The target was an HNH domain-containing protein from Acidobacteriota, possibly one domain of a longer chain. Its site comprised a cysteine-containing loop and neighbouring helices and strands, and the binder was an antibody Fv.

Target sequence: MPYKDAETQKAYLRAYDREYYKKNRERLLEKQKEKNKRYLEKVGAWLNELKKGLSCSRCSESHPATLQFHHRDPNEKEFSVSMFRRGKYSKERILAEIAKCEVICANCHAKEHWGYLYE

Starting antibody: VH: QVQLQQPGTELVNPGASLKMSCKTSGYRFRYYAMHWVKQTPGQGLEWIGAIYTYSGDTSYSQKFKGKATLTTDTSSSTAYMQLSSLTSEDSAVYYCARESHIGLEYWGQGTSVTVSS VL: QIVLTQSPSSLAVSVGEKVTLSCKSSQSLLYNPYLYLLPAWYQQKSGRSPKLLLHWGFIRASGVPDRFTGSGSGTDFTLTISSVKAEDLAVYYCQQRYKHYLTFGGGTKLEIK

Predicted structure:
Amino acid sequence: MPYKDAETQKAYLRAYDREYYKKNRERLLEKQKEKNKRYLEKVGAWLNELKKGLSCSRCSESHPATLQFHHRDPNEKEFSVSMFRRGKYSKERILAEIAKCEVICANCHAKEHWGYLYE
Amino acid sequence: QVQLQQPGTELVNPGASLKMSCKTSGYRFRYYAMHWVKQTPGQGLEWIGAIYTYSGDTSYSQKFKGKATLTTDTSSSTAYMQLSSLTSEDSAVYYCARESHIGLEYWGQGTSVTVSS
Amino acid sequence: QIVLTQSPSSLAVSVGEKVTLSCKSSQSLLYNPYLYLLPAWYQQKSGRSPKLLLHWGFIRASGVPDRFTGSGSGTDFTLTISSVKAEDLAVYYCQQRYKHYLTFGGGTKLEIK
């Protein structure tokens, strides 16, 4: 017959739901981690491609591996350069933040830093 | 307070060379590239080239290789462009413009060059 | 060799109208299609030096009103003026950068009726 005991059936269904939810939560968290990883890889690839169109503001160096972003005015910074790849910001927001930066190759930055410190 | 000062007019003979100046103030000269742009009546803006004032490196539009030569004098915070073998097609307004990676932010008032026949 | 073609070459509109100006590249300078917002836009009023309006396709330079917006992708870029004012009478130029090299479009003259 359909109902032996309504309270026993409710208890059974609640236990079933807790286990089902636990399994789904773990699966959903793993799915979210994978989705997040793919997004960050996509943003990183986009940023690498963006750098291919950029150049040093001090010299003719333009190889993406050498180029660094440095904020011109710390008071205008909304987020750090390290967050361009990690912060899950939109490409439009990253571009807006890069626009507050100057682009300098590693060699020119090192030479300017040396001049600042010792000259 | 950034300023790029250019002479207003230059009248020159065909075949001569002309060296024009862009005197800067209000910023650190070596921190920004200087670009040069040609504008003829009825035509738009044409990019000539840039000089990176820190390194002395230059880049040129293909059209202006051999025509324009970019130099600087850091002690006077002045950029120069020399145009060689002038013809009537070189008659134009020539701008200097200070560059950042975001574009040409500050412009001189332009030098109007007339090459007389 | 990269050519930027702007259209129309000129147009006349009334104050308050929406205007869209086109800039097309003869080749995609973009290795990455996500860079379609990279061209700069300049305004030049008669007798004056050019003025930077937008950089990187959509970022307004200091003091540029919100009515100026940019968009586009691939080889096709636009500048939109949402509600034209009389002071917007000017020639508008697009410009692309690739590394150390710049290219300007031919310009679009905007006239006010």

All structures were predictions, and effects on binding were computed from them rather than measured. Numbering runs sequentially along each chain, not by an antibody scheme. Antibody residues are labelled heavy-chain or light-chain, and unlabelled residues belong to the target. Each design was built on and compared with the reference, the best sequence up to that point.

The first design carried heavy-chain p.His101Gln, in CDR-H3. The histidine had hydrogen-bonded to the backbone of Ile98 and Cys101 and lain against Ala99, Cys101 and Val103. The swap was predicted to strengthen binding and entered the reference. Glutamine kept those hydrogen bonds but packed only against Ala99. Its flexible amide may have met the backbone more comfortably than a rigid ring.

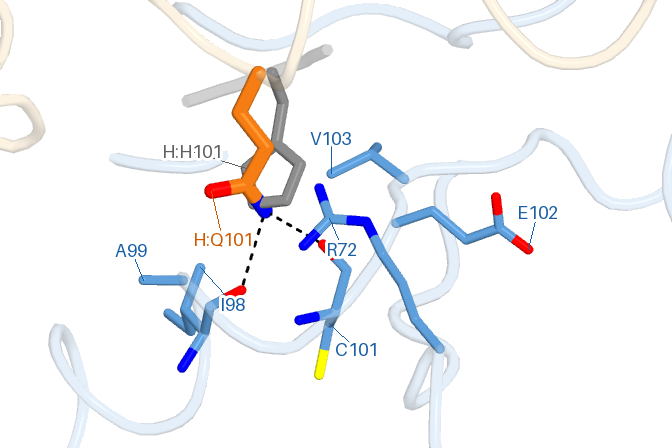
Heavy-chain p.His101Gln near Ile98, Ala99 and Cys101, with the old side chain gray, the new one orange and target residues blue. The close-ups each come from a single predicted structure, whose polar contacts are dashed; only those that persist from model to model count as bonds in the text.

Light-chain p.Tyr34Asp/p.His100Pro replaced a CDR-L1 tyrosine then resting on Trp46 and Glu49, and a CDR-L3 histidine that touched Ser55 and bonded to the Ser60 backbone. The result was a predicted loss. Aspartate only grazed the target, and proline made no lasting contact. Proline cannot donate a hydrogen bond, a plausible cost beside this loop, although the two swaps were not separated.

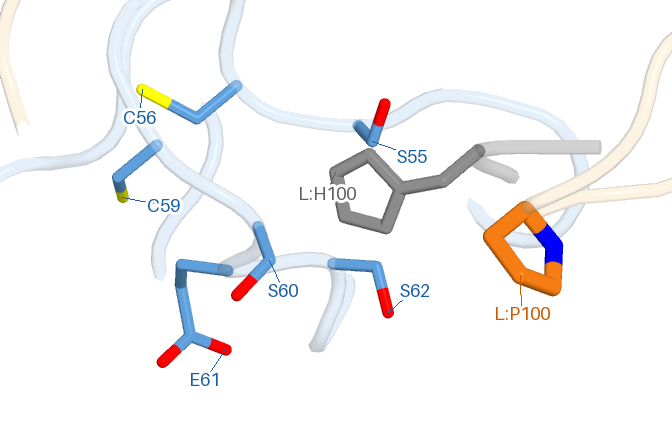
Light-chain p.His100Pro beside Ser55, Cys59 and Ser60.

Light-chain p.Lys99His altered a residue that packed against Gly53 and Ser62 and made backbone-mediated hydrogen bonds with Gly53 and Ser55. This was expected to reduce affinity, so lysine stayed. Histidine added bonds to the Lys52 and Leu54 backbone but lost the Ser55 bond and the packing on Gly53. A slender side chain may have fitted this loop better than a ring.

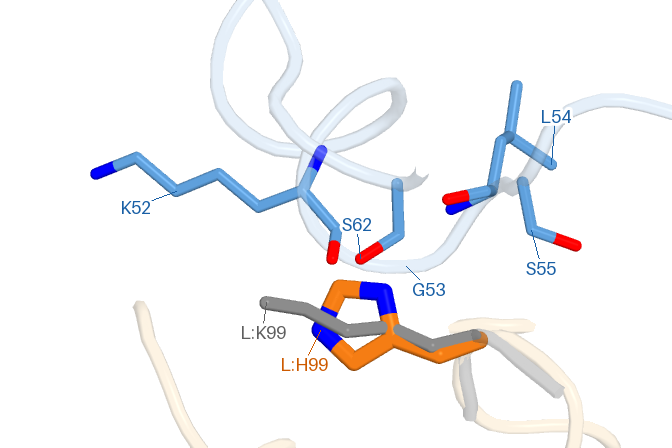
Light-chain p.Lys99His with Lys52, Gly53, Leu54, Ser55 and Ser62.

In heavy-chain p.Tyr54Gly/p.Gln101Trp, the outgoing CDR-H2 tyrosine had covered Arg58, Cys108 and Glu112, while the glutamine had bonded to the Ile98 and Cys101 backbone. The pair was predicted to be damaging. Tryptophan preserved those bonds and reached further, to Leu54, Phe69, Glu102 and Val103, whereas glycine merely brushed Arg58. Losing the tyrosine's surface may have outweighed the added packing, or tryptophan may itself have fitted poorly.

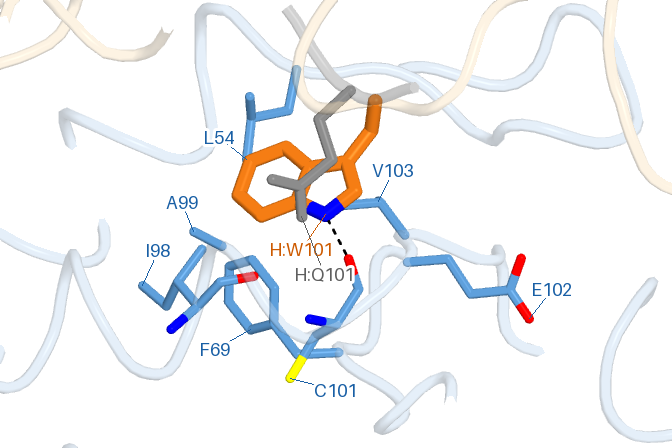
Heavy-chain p.Gln101Trp among Leu54, Phe69, Ile98, Cys101 and Val103.

The next design combined heavy-chain p.Gly103Arg with light-chain p.Tyr34Lys. The glycine had lacked a stable contact, and the tyrosine had lain on Trp46 and Glu49. A predicted gain made this the reference. Lysine held no consistent contact, and the arginine sat near the similarly charged Arg72, so the contacts did not explain the improvement.

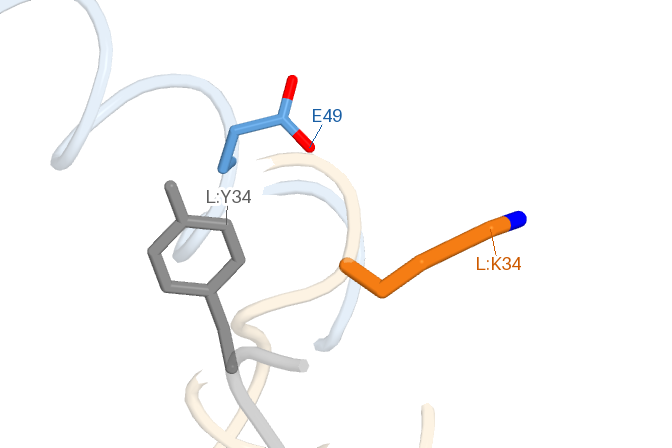
Light-chain p.Tyr34Lys near Glu49, with the old binder laid onto the new pose.

Heavy-chain p.Tyr52Lys exchanged a ring that lay across Ser57, Arg58 and Cys59. The swap was predicted to weaken binding. Lysine hydrogen-bonded to Ser55 and the Cys56 backbone but left Ser57, and heavy-chain Tyr54 lost touch with Cys108. The new bonds probably could not replace a broad aromatic face, and a positive charge beside Arg58 may have added to the cost.

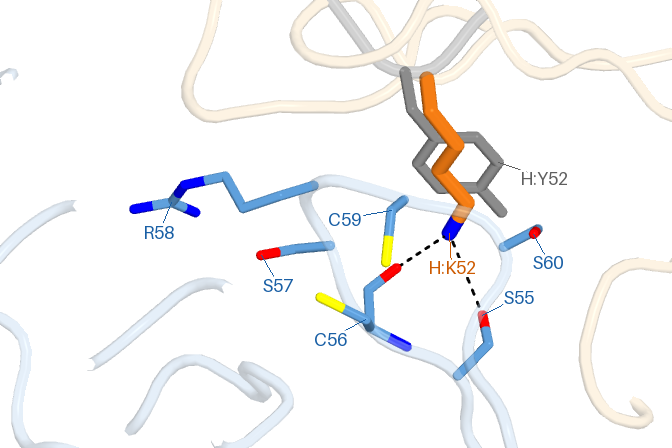
Heavy-chain p.Tyr52Lys against the loop from Ser55 to Ser60.

Heavy-chain p.Tyr52Val/p.Asp57Gln changed the same tyrosine along with an aspartate that touched Cys59 and hydrogen-bonded to Ser60. The predicted loss was large. Valine reached only Arg58, glutamine kept the Ser60 bonds without the packing, and heavy-chain Ser55 lost its backbone pairing with Arg58. CDR-H2 seemed to have loosened as a whole, again consistent with a need for the ring, though either swap could have contributed.

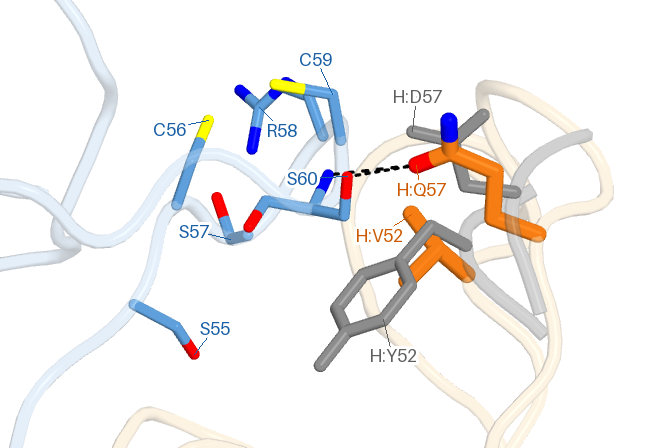
Heavy-chain p.Tyr52Val/p.Asp57Gln beside Ser57, Arg58, Cys59 and Ser60.

Light-chain p.Trp56Val/p.Lys99Trp replaced the CDR-L2 tryptophan spanning Leu50, Leu54, Leu95, Ile98 and Ala99, together with the lysine at Gly53, Ser55 and Ser62. Affinity was expected to fall sharply. Valine touched only Leu95, and the introduced tryptophan found no stable partner. Uncovering a hydrophobic patch while releasing the loop's backbone bonds probably accounted for the drop, in unknown proportions.

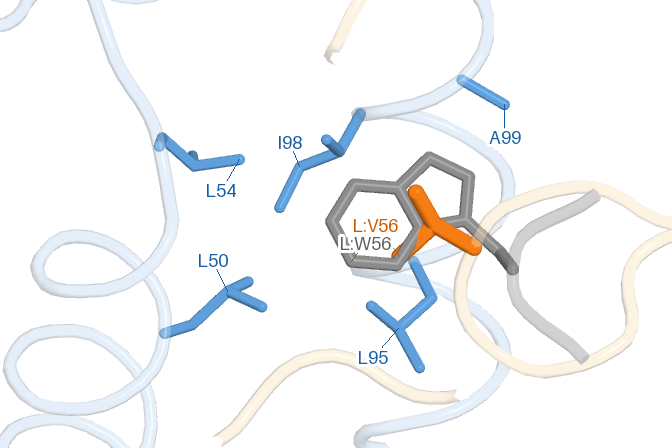
Light-chain p.Trp56Val facing Leu50, Leu54, Leu95, Ile98 and Ala99.

Heavy-chain p.Tyr31Glu was paired with light-chain p.Phe58Ile. The CDR-H1 tyrosine had packed on Arg58 and bonded to it through its own backbone, and the phenylalanine had rested on Glu92 and Leu95. The combination was predicted to be tolerated, without advantage, and was not kept. Glutamate retained the backbone bond and isoleucine retained both helix contacts, suggesting that neither ring was indispensable. Heavy-chain Gln101 shifted its hydrogen bonding to Ala99.

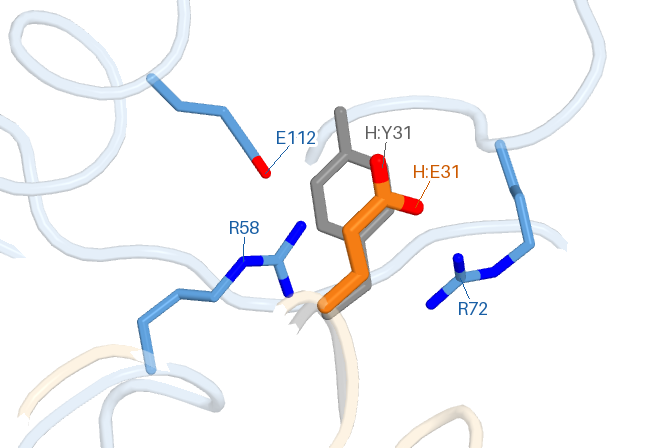
Heavy-chain p.Tyr31Glu near Arg58, Arg72 and Glu112.

Heavy-chain p.Tyr31Ser/p.Ser100Thr changed that tyrosine on Arg58 and a CDR-H3 serine with no regular target contact. The pair was predicted to be advantageous and became the reference. The new serine kept the backbone bond to Arg58, while threonine just reached Arg72. Further hydrogen bonds appeared, from heavy-chain Tyr54 to the Glu112 backbone and from light-chain His100 to the Cys59 and Glu61 backbone. The benefit may therefore have come from better seating of other loops, and could not be assigned to either swap.

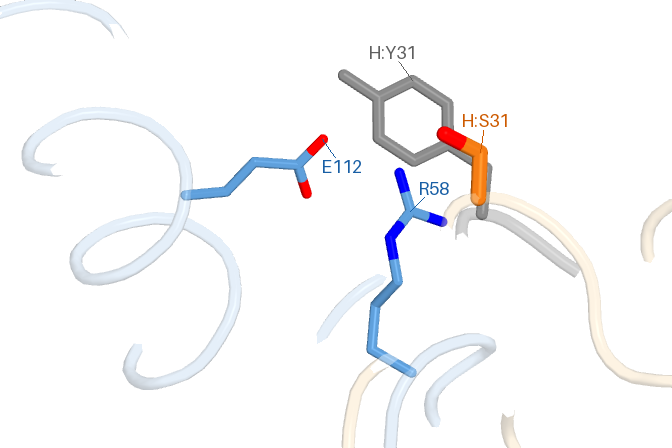
Heavy-chain p.Tyr31Ser with Arg58 and Glu112.

Light-chain p.Lys34Tyr restored the original residue in place of a lysine without settled contacts. Predicted binding was essentially unchanged, and the reference kept lysine. Tyrosine returned to Trp46 and Glu49, while light-chain His100 lost its bonds to the Ser60 and Glu61 backbone. This hinted that the earlier paired gain owed more to heavy-chain Arg103, although the background had since changed.

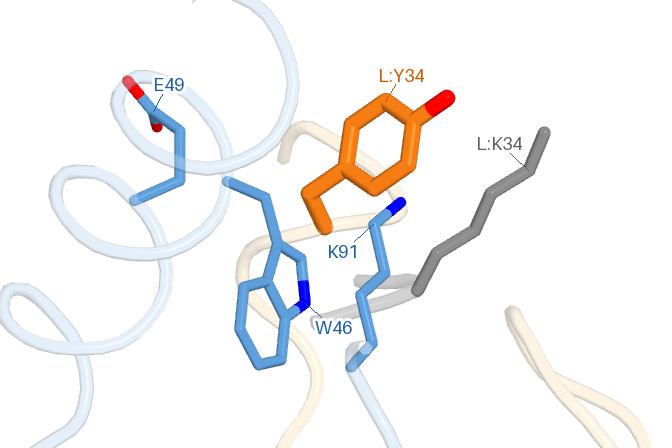
Light-chain p.Lys34Tyr near Trp46, Glu49 and Lys91.

Heavy-chain p.Ser55Ile accompanied light-chain p.Trp56Phe. The serine had hydrogen-bonded to the Arg58 backbone and touched Cys59, and the tryptophan had covered the hydrophobic patch. Together they were predicted to be harmful. Isoleucine kept only the Cys59 contact, and phenylalanine held Leu95, Ile98 and Ala99 but missed Leu50 and Leu54. Both losses could have mattered; like valine, the smaller ring appeared unable to bridge the patch.

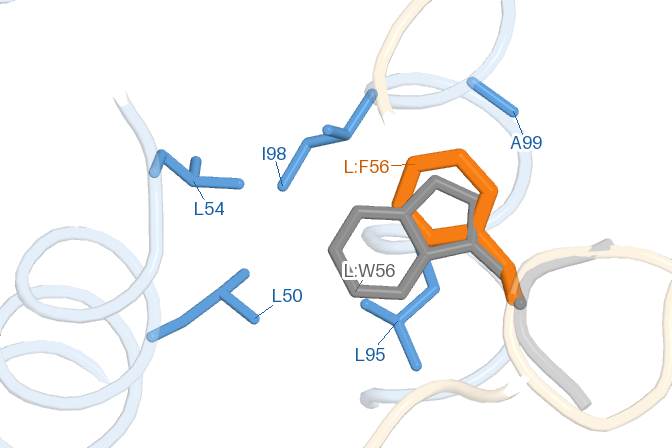
Light-chain p.Trp56Phe opposite Leu50, Leu54, Leu95, Ile98 and Ala99.

Heavy-chain p.Ile102Thr and light-chain p.Ile59Leu replaced isoleucines that, respectively, skimmed Leu54 and packed against Ala96. They were predicted to be harmless but no help, and neither was adopted. Each new residue reproduced its predecessor's contact, suggesting that these limited contacts did not depend on exact side-chain shape.

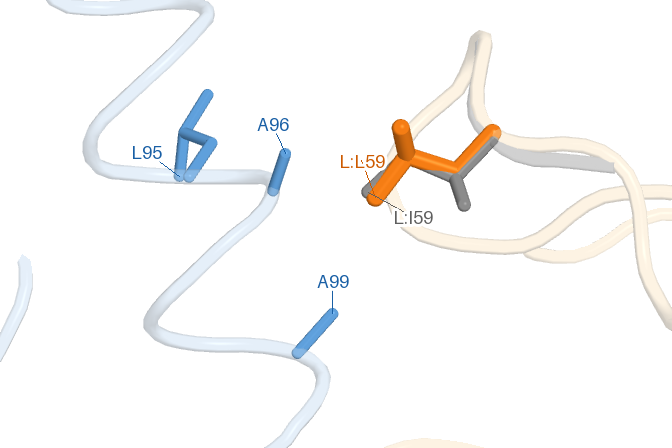
Light-chain p.Ile59Leu beside Leu95, Ala96 and Ala99.

Light-chain p.Tyr36Ser removed a CDR-L1 ring lying on Glu49 and Leu50. No appreciable change in affinity was expected, and the reference stood. Serine had no persistent contact, so the tyrosine's packing apparently contributed little.

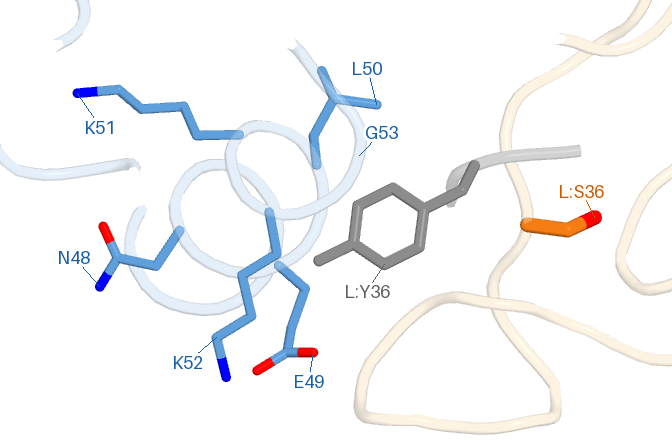
Light-chain p.Tyr36Ser near Glu49 and Leu50.

Light-chain p.Phe58Leu revisited the ring on Glu92 and Leu95. This swap was predicted to weaken binding greatly and was discarded. Leucine scarcely reached Leu95, and CDR-L3 lost contacts with Gly53, Ser55 and Cys59. Isoleucine had kept both helix contacts, albeit with a second swap and an earlier reference, so maintaining that packing probably mattered more than aromaticity.

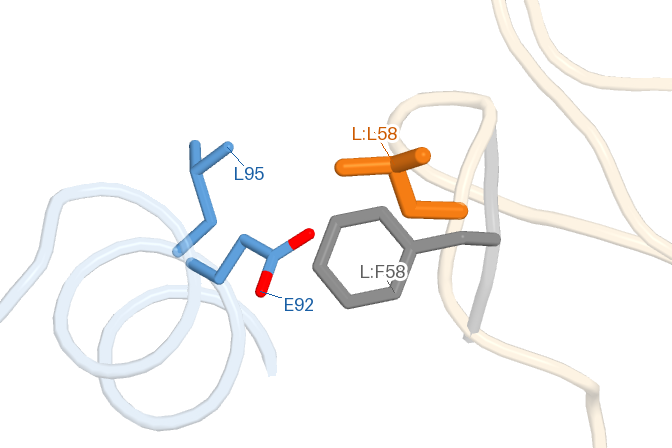
Light-chain p.Phe58Leu facing Glu92 and Leu95.

The best design overall carried heavy-chain p.Tyr31Ser/p.Ser100Thr/p.His101Gln/p.Gly103Arg and light-chain p.Tyr34Lys. It was predicted to bind far better than the starting antibody, with a confidently modelled interface.

Final antibody: VH: QVQLQQPGTELVNPGASLKMSCKTSGYRFRSYAMHWVKQTPGQGLEWIGAIYTYSGDTSYSQKFKGKATLTTDTSSSTAYMQLSSLTSEDSAVYYCARETQIRLEYWGQGTSVTVSS VL: QIVLTQSPSSLAVSVGEKVTLSCKSSQSLLYNPKLYLLPAWYQQKSGRSPKLLLHWGFIRASGVPDRFTGSGSGTDFTLTISSVKAEDLAVYYCQQRYKHYLTFGGGTKLEIK

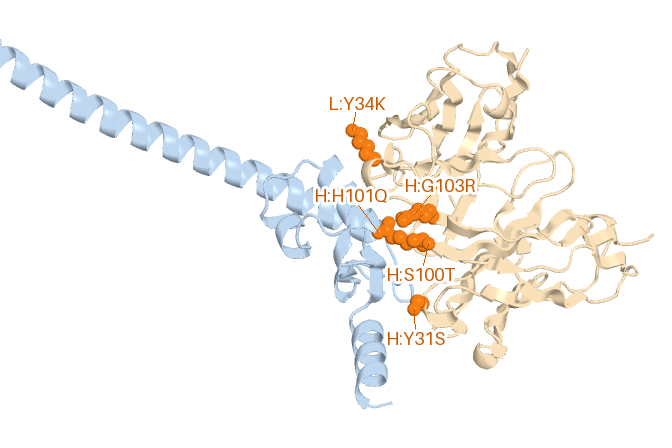
The whole final complex, with the target pale blue, the binder pale orange and side chains that differ from the start as orange spheres.

Overall, the predictions favored a binder that combined hydrogen bonds to exposed target backbone with well-fitted hydrophobic packing, although several positions were tested only in pairs. Along the loop from Gly53 to Ser62, they favored aromatic heavy-chain Tyr52 and Tyr54, the short polar heavy-chain Ser55 and Asp57, and light-chain Lys99 and His100. Heavy-chain Gln101 supplied a flexible polar partner for the Ile98 and Cys101 backbone. The patch around Leu50, Leu54 and Leu95 was best served by the large light-chain Trp56, with light-chain Phe58 holding Glu92 and Leu95. Heavy-chain position 31 needed no ring, and light-chain positions 34 and 36 were permissive. The changes to avoid were shrinking the central aromatics, placing a ring at light-chain 99 or leucine at light-chain 58, and giving up established bonds to the loop, even where new contacts appeared in exchange.